Design review of a minibinder against a 3-hydroxyacyl-CoA dehydrogenase C-terminal domain-containing protein

Target sequence: MHFMNPPPIMKLIEIVRGADTSDEVFMTIKSLAERLGKTVICSQDFPGFIVNRILMPMINEAFYTLYTGVATKEDIDTGMKLGTNHPMGPLQLADFIGLDVCLSILKVLYEGLGDSKYSPCPLLVQYVDAGRLGRKRGLGVYNYQNKTPAVDPLSAL

Starting binder, 66 residues: SYVMRQIKRILKKLEKALDGEPTEEDFKEIERLINKNMELAKDNPSERQILDILMFLLKEIKRRKQ

A model of the two together, with the target as the first chain:
């Protein structure tokens, strides 16, 4: 199961339809979820389903943009946040998810789909190899170490 | 399959809980059924995904009824 949990509400359930799953079961789950205020989306059983299939190449391209010297990490994140009305820029988001998790998902996509756009950026691989795993480790693309916030912790990202 | 029949049973219990005034014992029973069937479904990714969704829905119903 995969779902997004953004504050203040969590609204999305992604259901993967395997060959063994009856229509009756899926329709009952969908009906119950909708009564609970959730939006149900459905994908076929392909690598990355819907959200990861789209989100991980976007994050990977943000790493390539950084890696090839196009812009600073701050400008990449600010540009995407404000330019597309995203709640968080892609490099901040990768740190929030975990760089190791992002790499793992990209490997699954690359192995399953064979397209070079899923090939993990070397910089992402280097960060993971160095133990720079993101917010959970205090260091990823951004540095979360030695921060003593007296204000909103989100402003320190 | 046996697990799919149990999934349908669990879904009916979840609907009944949402429609009525479930007790803590009702929630414990549903959770026990989900966990038991998760073990039985360990080699079936589709059944495991469904059971994960059922556990999420159980928690949502519990929050609403508190």
């Amino acid at each position: 199961m995969h779902f997004m949990n953004p504050p203040p509400i969590m609204k999305l359930i992604e259901i993967v339809r395997g060959a063994d799953t009856s229509d009756e079961v899926f329709m009952t789950i969908k009906s119950l979820a909708e009564r609970l205020g959730k939006t149900v989306i459905c994908s076929q059983d392909f690598p990355g389903f819907i959200v990861n299939r789209i989100l991980m190449p976007m994050i990977n391209e943000a790493f390539y943009t950084l890696y090839t010297g196009v812009a600073t990490k701050e400008d990449i994140d600010t540009g995407m946040k404000l330019g597309t009305n995203h709640p968080m820029g892609p490099l901040q988001l990768a740190d929030f998810i975990g760089l190791d998790v992002c790499l793992s998902i990209l490997k699954v996509l690359y192995e399953g789909l064979g397209d070079s756009k899923y090939s993990p950026c070397p910089l992402l691989v280097q960060y993971v190899d160095a133990g720079r795993l993101g917010r959970k480790r205090g260091l990823g693309v951004y540095n979360y170490q030695n921060k003593t916030p007296a204000v909103d912790p989100l402003s320190a990202l | 399959s046996y697990v799919m029949r149990q999934i349908k049973r669990i879904l009916k219990k979840l609907e009944k809980a949402l429609d009525g005034e479930p007790t803590e014992e009702d929630f414990k029973e549903i959770e026990r059924l989900i966990n038991k069937n998760m073990e039985l479904a360990k080699d079936n990714p589709s059944e495991r995904q469904i059971l994960d969704i059922l556990m999420f829905l159980l928690k949502e119903i519990k929050r609403r009824k508190q």

The site combined a helical face of the target, from Val25 to Leu36, with the neighboring strand from Ile13 to Arg17 and nearby loops. Binder helix 1 lay against the helical face, while helix 3 reached both that face and the strand. No affinity was measured here, and all structures and outcomes are computed predictions. Each mutant carried one swap and was compared with the baseline, the best design up to that point.

Following E60D, the binder was predicted to bind about as strongly as before. Glu60, on helix 3, had both packed against target Lys38 and formed a salt bridge with it. The shorter Asp kept only the salt bridge, and binder Arg64 came close to the like-charged Lys38. Glu60 stayed.

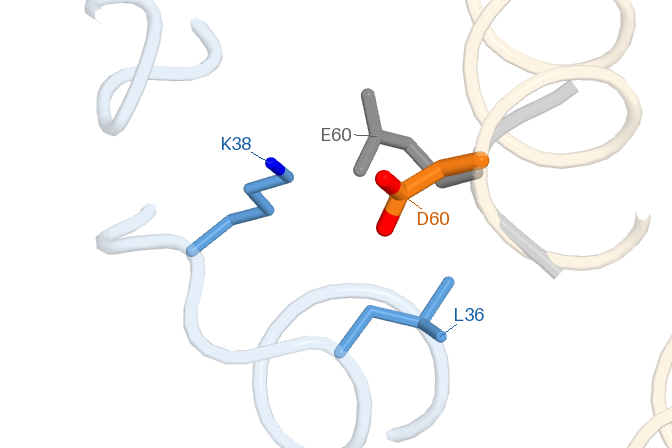
E60D near target Leu36 and Lys38, with the old side chain gray, the new one orange and target residues blue. The close-ups each come from a single predicted structure, whose polar contacts are dashed; a bond that most other predictions lack is treated as absent in the text.

Carrying Q49N, the binder was expected to attach more firmly. Gln49, on helix 3, had touched target Met1 and Val16 and hydrogen-bonded to the Glu14 backbone. Asn, one carbon shorter, gave up Met1 but bonded to the backbone of both Glu14 and Val16. Binder Ser46 also gained packing on target Val16 and backbone bonds to Val16 and Gly18. The shorter amide probably let the helix settle against the strand, and this mutant became the baseline.

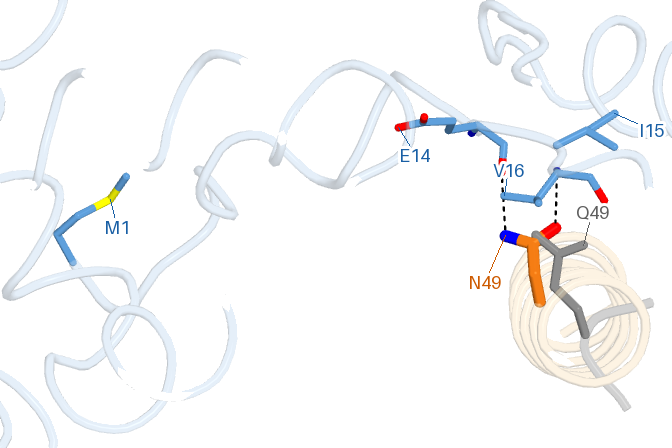
Q49N beside target Met1, Glu14, Ile15 and Val16.

The R64K mutant's computed affinity was about the same as the baseline's. Arg64, late in helix 3, hydrogen-bonded to the backbone of target Arg35 in this baseline and rested on Leu36. Lys kept the charge but lost the bond and only grazed Leu36, suggesting that these contacts contributed little. Arg64 was retained.

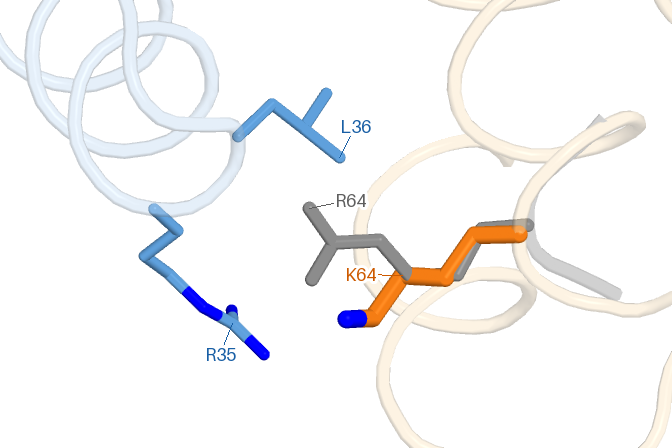
R64K beside target Arg35 and Leu36.

For E47Q, the predicted verdict was neutral. Glu47, on helix 3, had no lasting contact with the target, whereas the uncharged Gln hydrogen-bonded to target Asp20. Removing an acid near another acid is chemically reasonable, but it brought no clear benefit and was not carried forward.

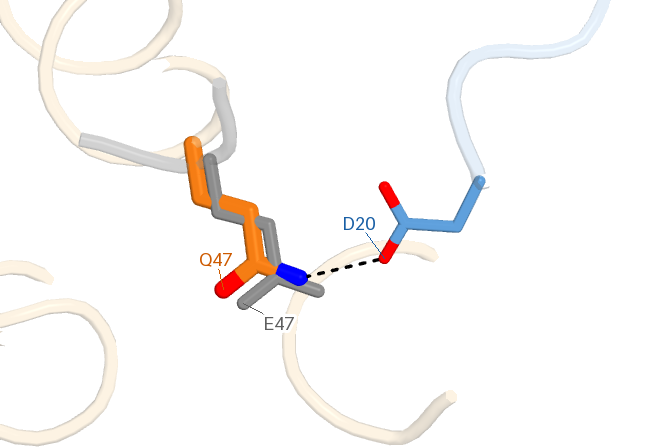
E47Q beside target Asp20.

With K8M applied, modelled binding was maintained. Lys8, on helix 1, leaned on target Val25, and Met extended that contact to Glu24 and Thr28. The broader packing did not translate into an advantage, so Lys8 remained.

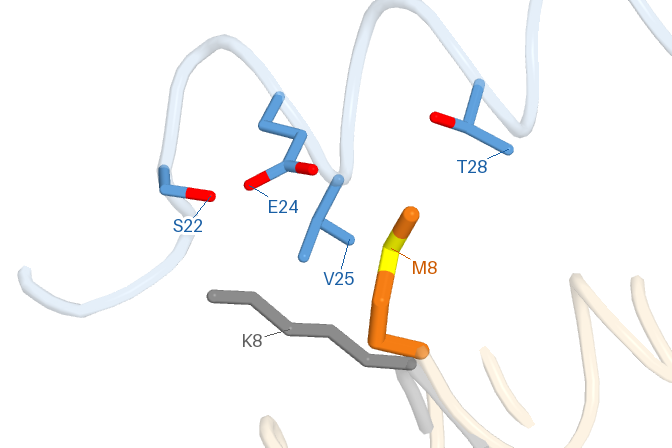
K8M among target Ser22, Glu24, Val25 and Thr28.

Predicted affinity for the K8R mutant stayed about level. Arg lay against target Val25 as Lys had, without pairing with nearby Glu24, and was not adopted. Lys, Met and Arg all offer a long aliphatic stretch, which may have been enough here.

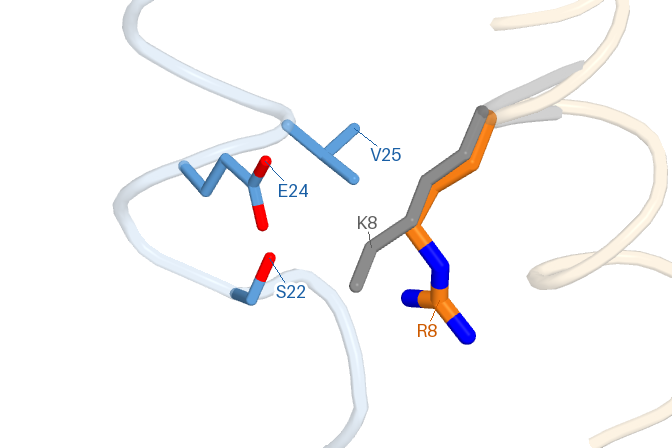
K8R near target Ser22, Glu24 and Val25.

Following S1G, predicted binding was essentially as strong as before. Ser1, at the binder's N-terminus, had only brushed target Asp20, and Gly made no consistent contact. There was little to lose, and the baseline stood.

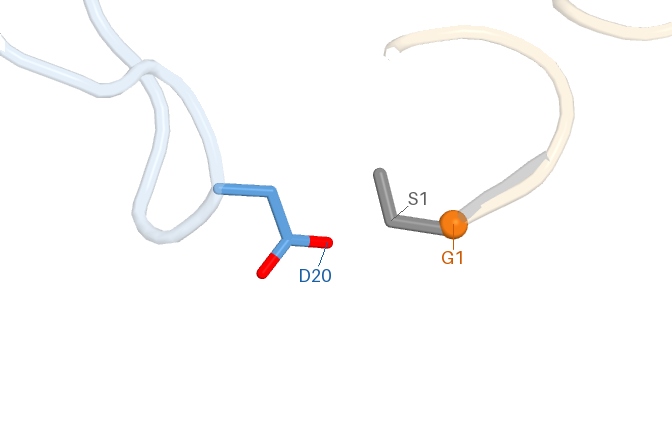
S1G near target Asp20.

Carrying N49T, the binder was expected to attach less firmly. Thr abandoned Asn49's backbone bonds to target Glu14 and Val16, instead bonding to the Met1 backbone and touching Met1 and His2. Binder Ser46 lost its hold on Val16 and Gly18. New contacts from binder Ser46 to target Asp20 and from binder Leu11 to target Val25 did not compensate. A lone hydroxyl apparently could not replace the amide along the strand, so Asn49 stayed.

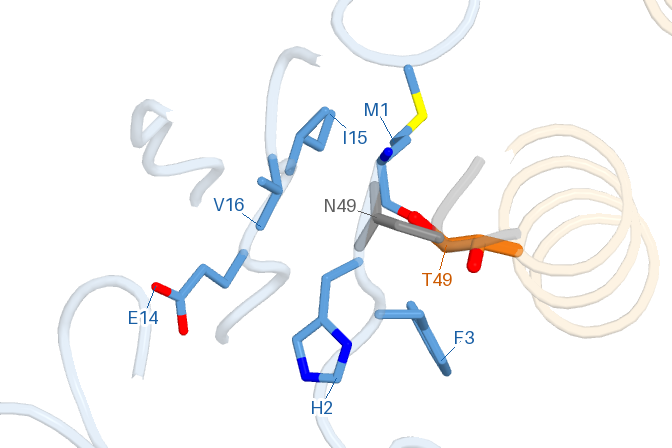
N49T with target Met1 to Phe3 and Glu14 to Val16.

The R64W mutant's computed affinity was close to the baseline's. Trp still covered target Leu36 but lacked Arg's bond to the Arg35 backbone. Like Lys, it was tolerated but not kept, implying that this position demanded neither the bond nor a positive charge.

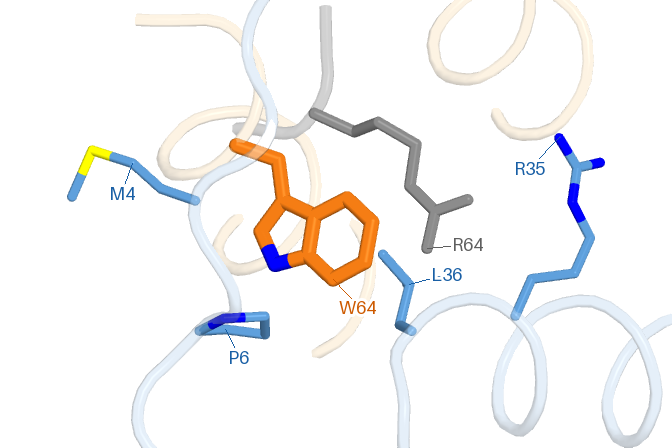
R64W with target Met4, Pro6, Arg35 and Leu36.

For E15M, the prediction was neither gain nor loss. Glu15, on helix 1, had skimmed target Thr28 and Leu32, while Met made fuller contact with Thr28 alone. That nonpolar contact was perhaps too peripheral to matter, and Glu15 remained.

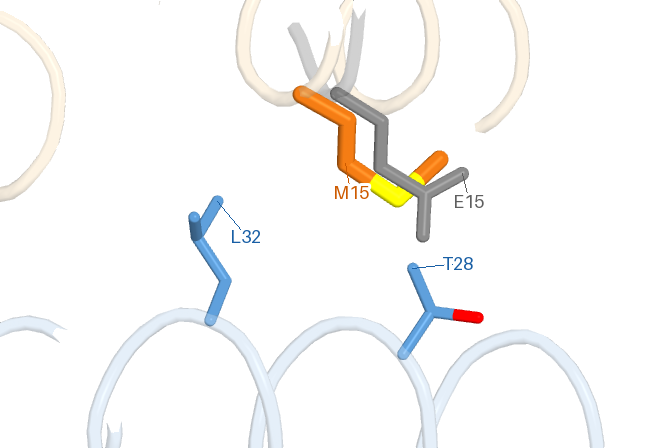
E15M beside target Thr28 and Leu32.

With L14M applied, modelled binding held steady. Leu14, on helix 1, sat against target Leu32, and the more flexible Met did likewise. Either hydrophobic side chain seemed to suit this nonpolar partner, and Leu14 was retained.

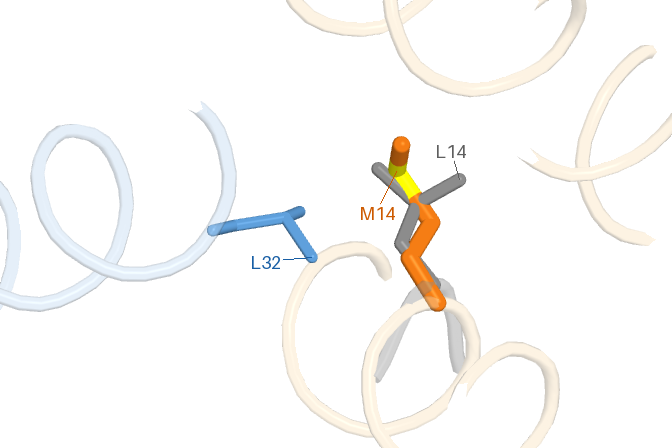
L14M beside target Leu32.

Predicted affinity for the L18V mutant stayed much the same. Leu18, further along helix 1, packed against target Arg35 and Leu36. The smaller Val kept Arg35 and traded Leu36 for Leu32, which plausibly offset the loss. The baseline did not change.

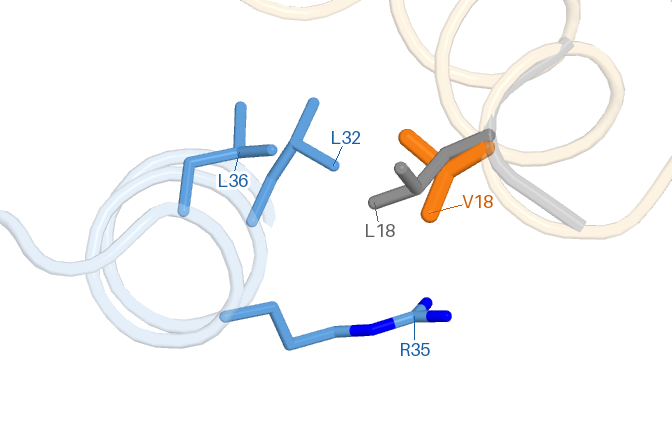
L18V among target Leu32, Arg35 and Leu36.

Following N49V, the binder was predicted to bind more weakly. Val has no side-chain group for hydrogen bonding, and it lost Asn49's bonds to target Glu14 and Val16 without finding another stable contact. Binder Ser46 again let go of Val16 and Gly18. Both Val and Thr are β-branched and lack an amide, and either feature could have disrupted the fit to the strand. Asn49 was kept.

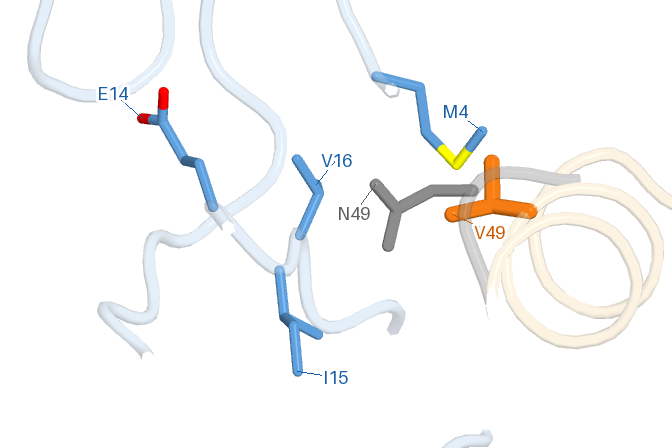
N49V with target Met4, Glu14, Ile15 and Val16.

Carrying E60M, the binder was expected to attach with roughly equal firmness. Met gave up Glu60's salt bridge to target Lys38 but packed against Lys38 and Leu36. Taken with the Asp mutant, this suggested that either charge pairing or nonpolar contact could serve. Glu60 stayed.

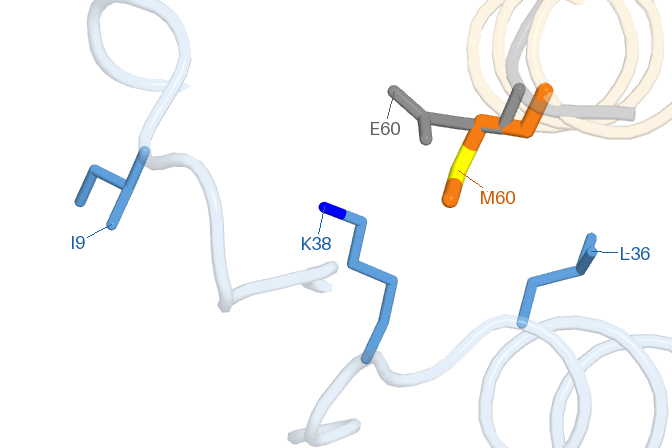
E60M with target Ile9, Leu36 and Lys38.

The I53T mutant's computed affinity was higher than the baseline's. Ile53, one helical turn from Asn49, packed against target Ile13 and Ile15. Thr kept both contacts, and binder Asn49 now also reached Ile15. No hydrogen bond from the new hydroxyl to the target appeared, so the contacts explain the result only partly. The smaller side chain may have let helix 3 sit closer to the strand. This mutant became the baseline.

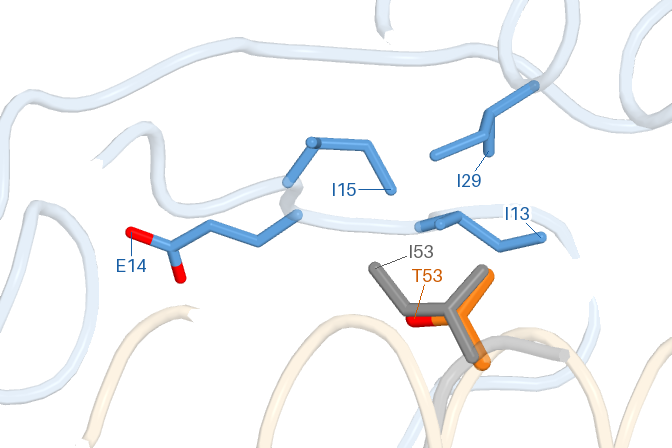
I53T among target Ile13, Glu14, Ile15 and Ile29.

For R48K, the predicted verdict was neutral. Arg48, on helix 3, had just grazed target Asn5, and Lys made no persistent contact. Binder Glu60 also lost its packing on target Leu36, with no evident cost. The swap was not adopted.

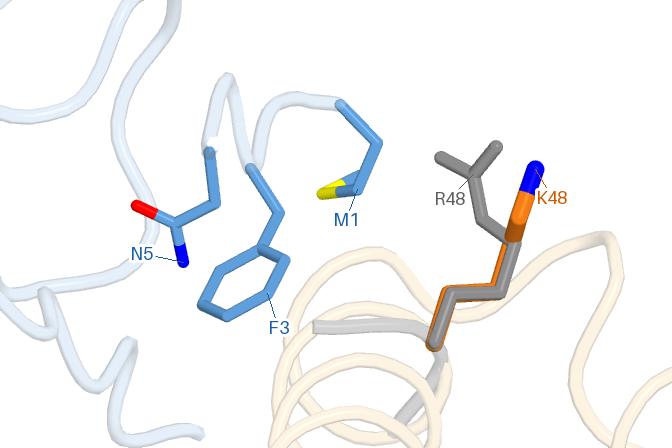
R48K near target Met1, Phe3 and Asn5.

The best design carried Q49N and I53T. It was predicted to bind far better than the starting binder, with a confidently modelled interface.

Final binder: SYVMRQIKRILKKLEKALDGEPTEEDFKEIERLINKNMELAKDNPSERNILDTLMFLLKEIKRRKQ

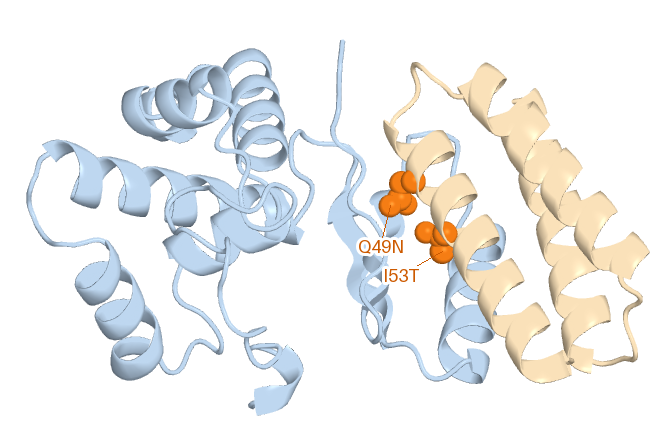
The whole final complex, with the target pale blue, the binder pale orange and the side chains changed from the start shown as orange spheres.

For this target, the predictions favored a close fit between binder helix 3 and the strand. Position 49 preferred Asn, whose short amide bonded to the backbone of target Glu14 and Val16, supported by binder Ser46 at Val16, Gly18 and Thr21. Position 53 preferred the smaller Thr to Ile against target Ile13 and Ile15.

Much of the remaining interface was hydrophobic. Binder Leu11, Leu14, Leu18, Ile50, Leu57 and Ile61 covered the target's helical face from Thr28 to Leu36, and binder Phe56 met target Pro8, Ile13 and Lys38. Of these, only positions 14 and 18 were varied, and both accepted another nonpolar residue. Binder Asp19 and Glu60 paired with target Arg35 and Lys38, although the latter salt bridge appeared replaceable.

Swaps at binder positions 1, 8, 15, 47, 48, 60 and 64 made little predicted difference, even when they added contacts. The predictions argued against Thr or Val at position 49, and more broadly against swaps that pull Asn49 and Ser46 away from the target's backbone.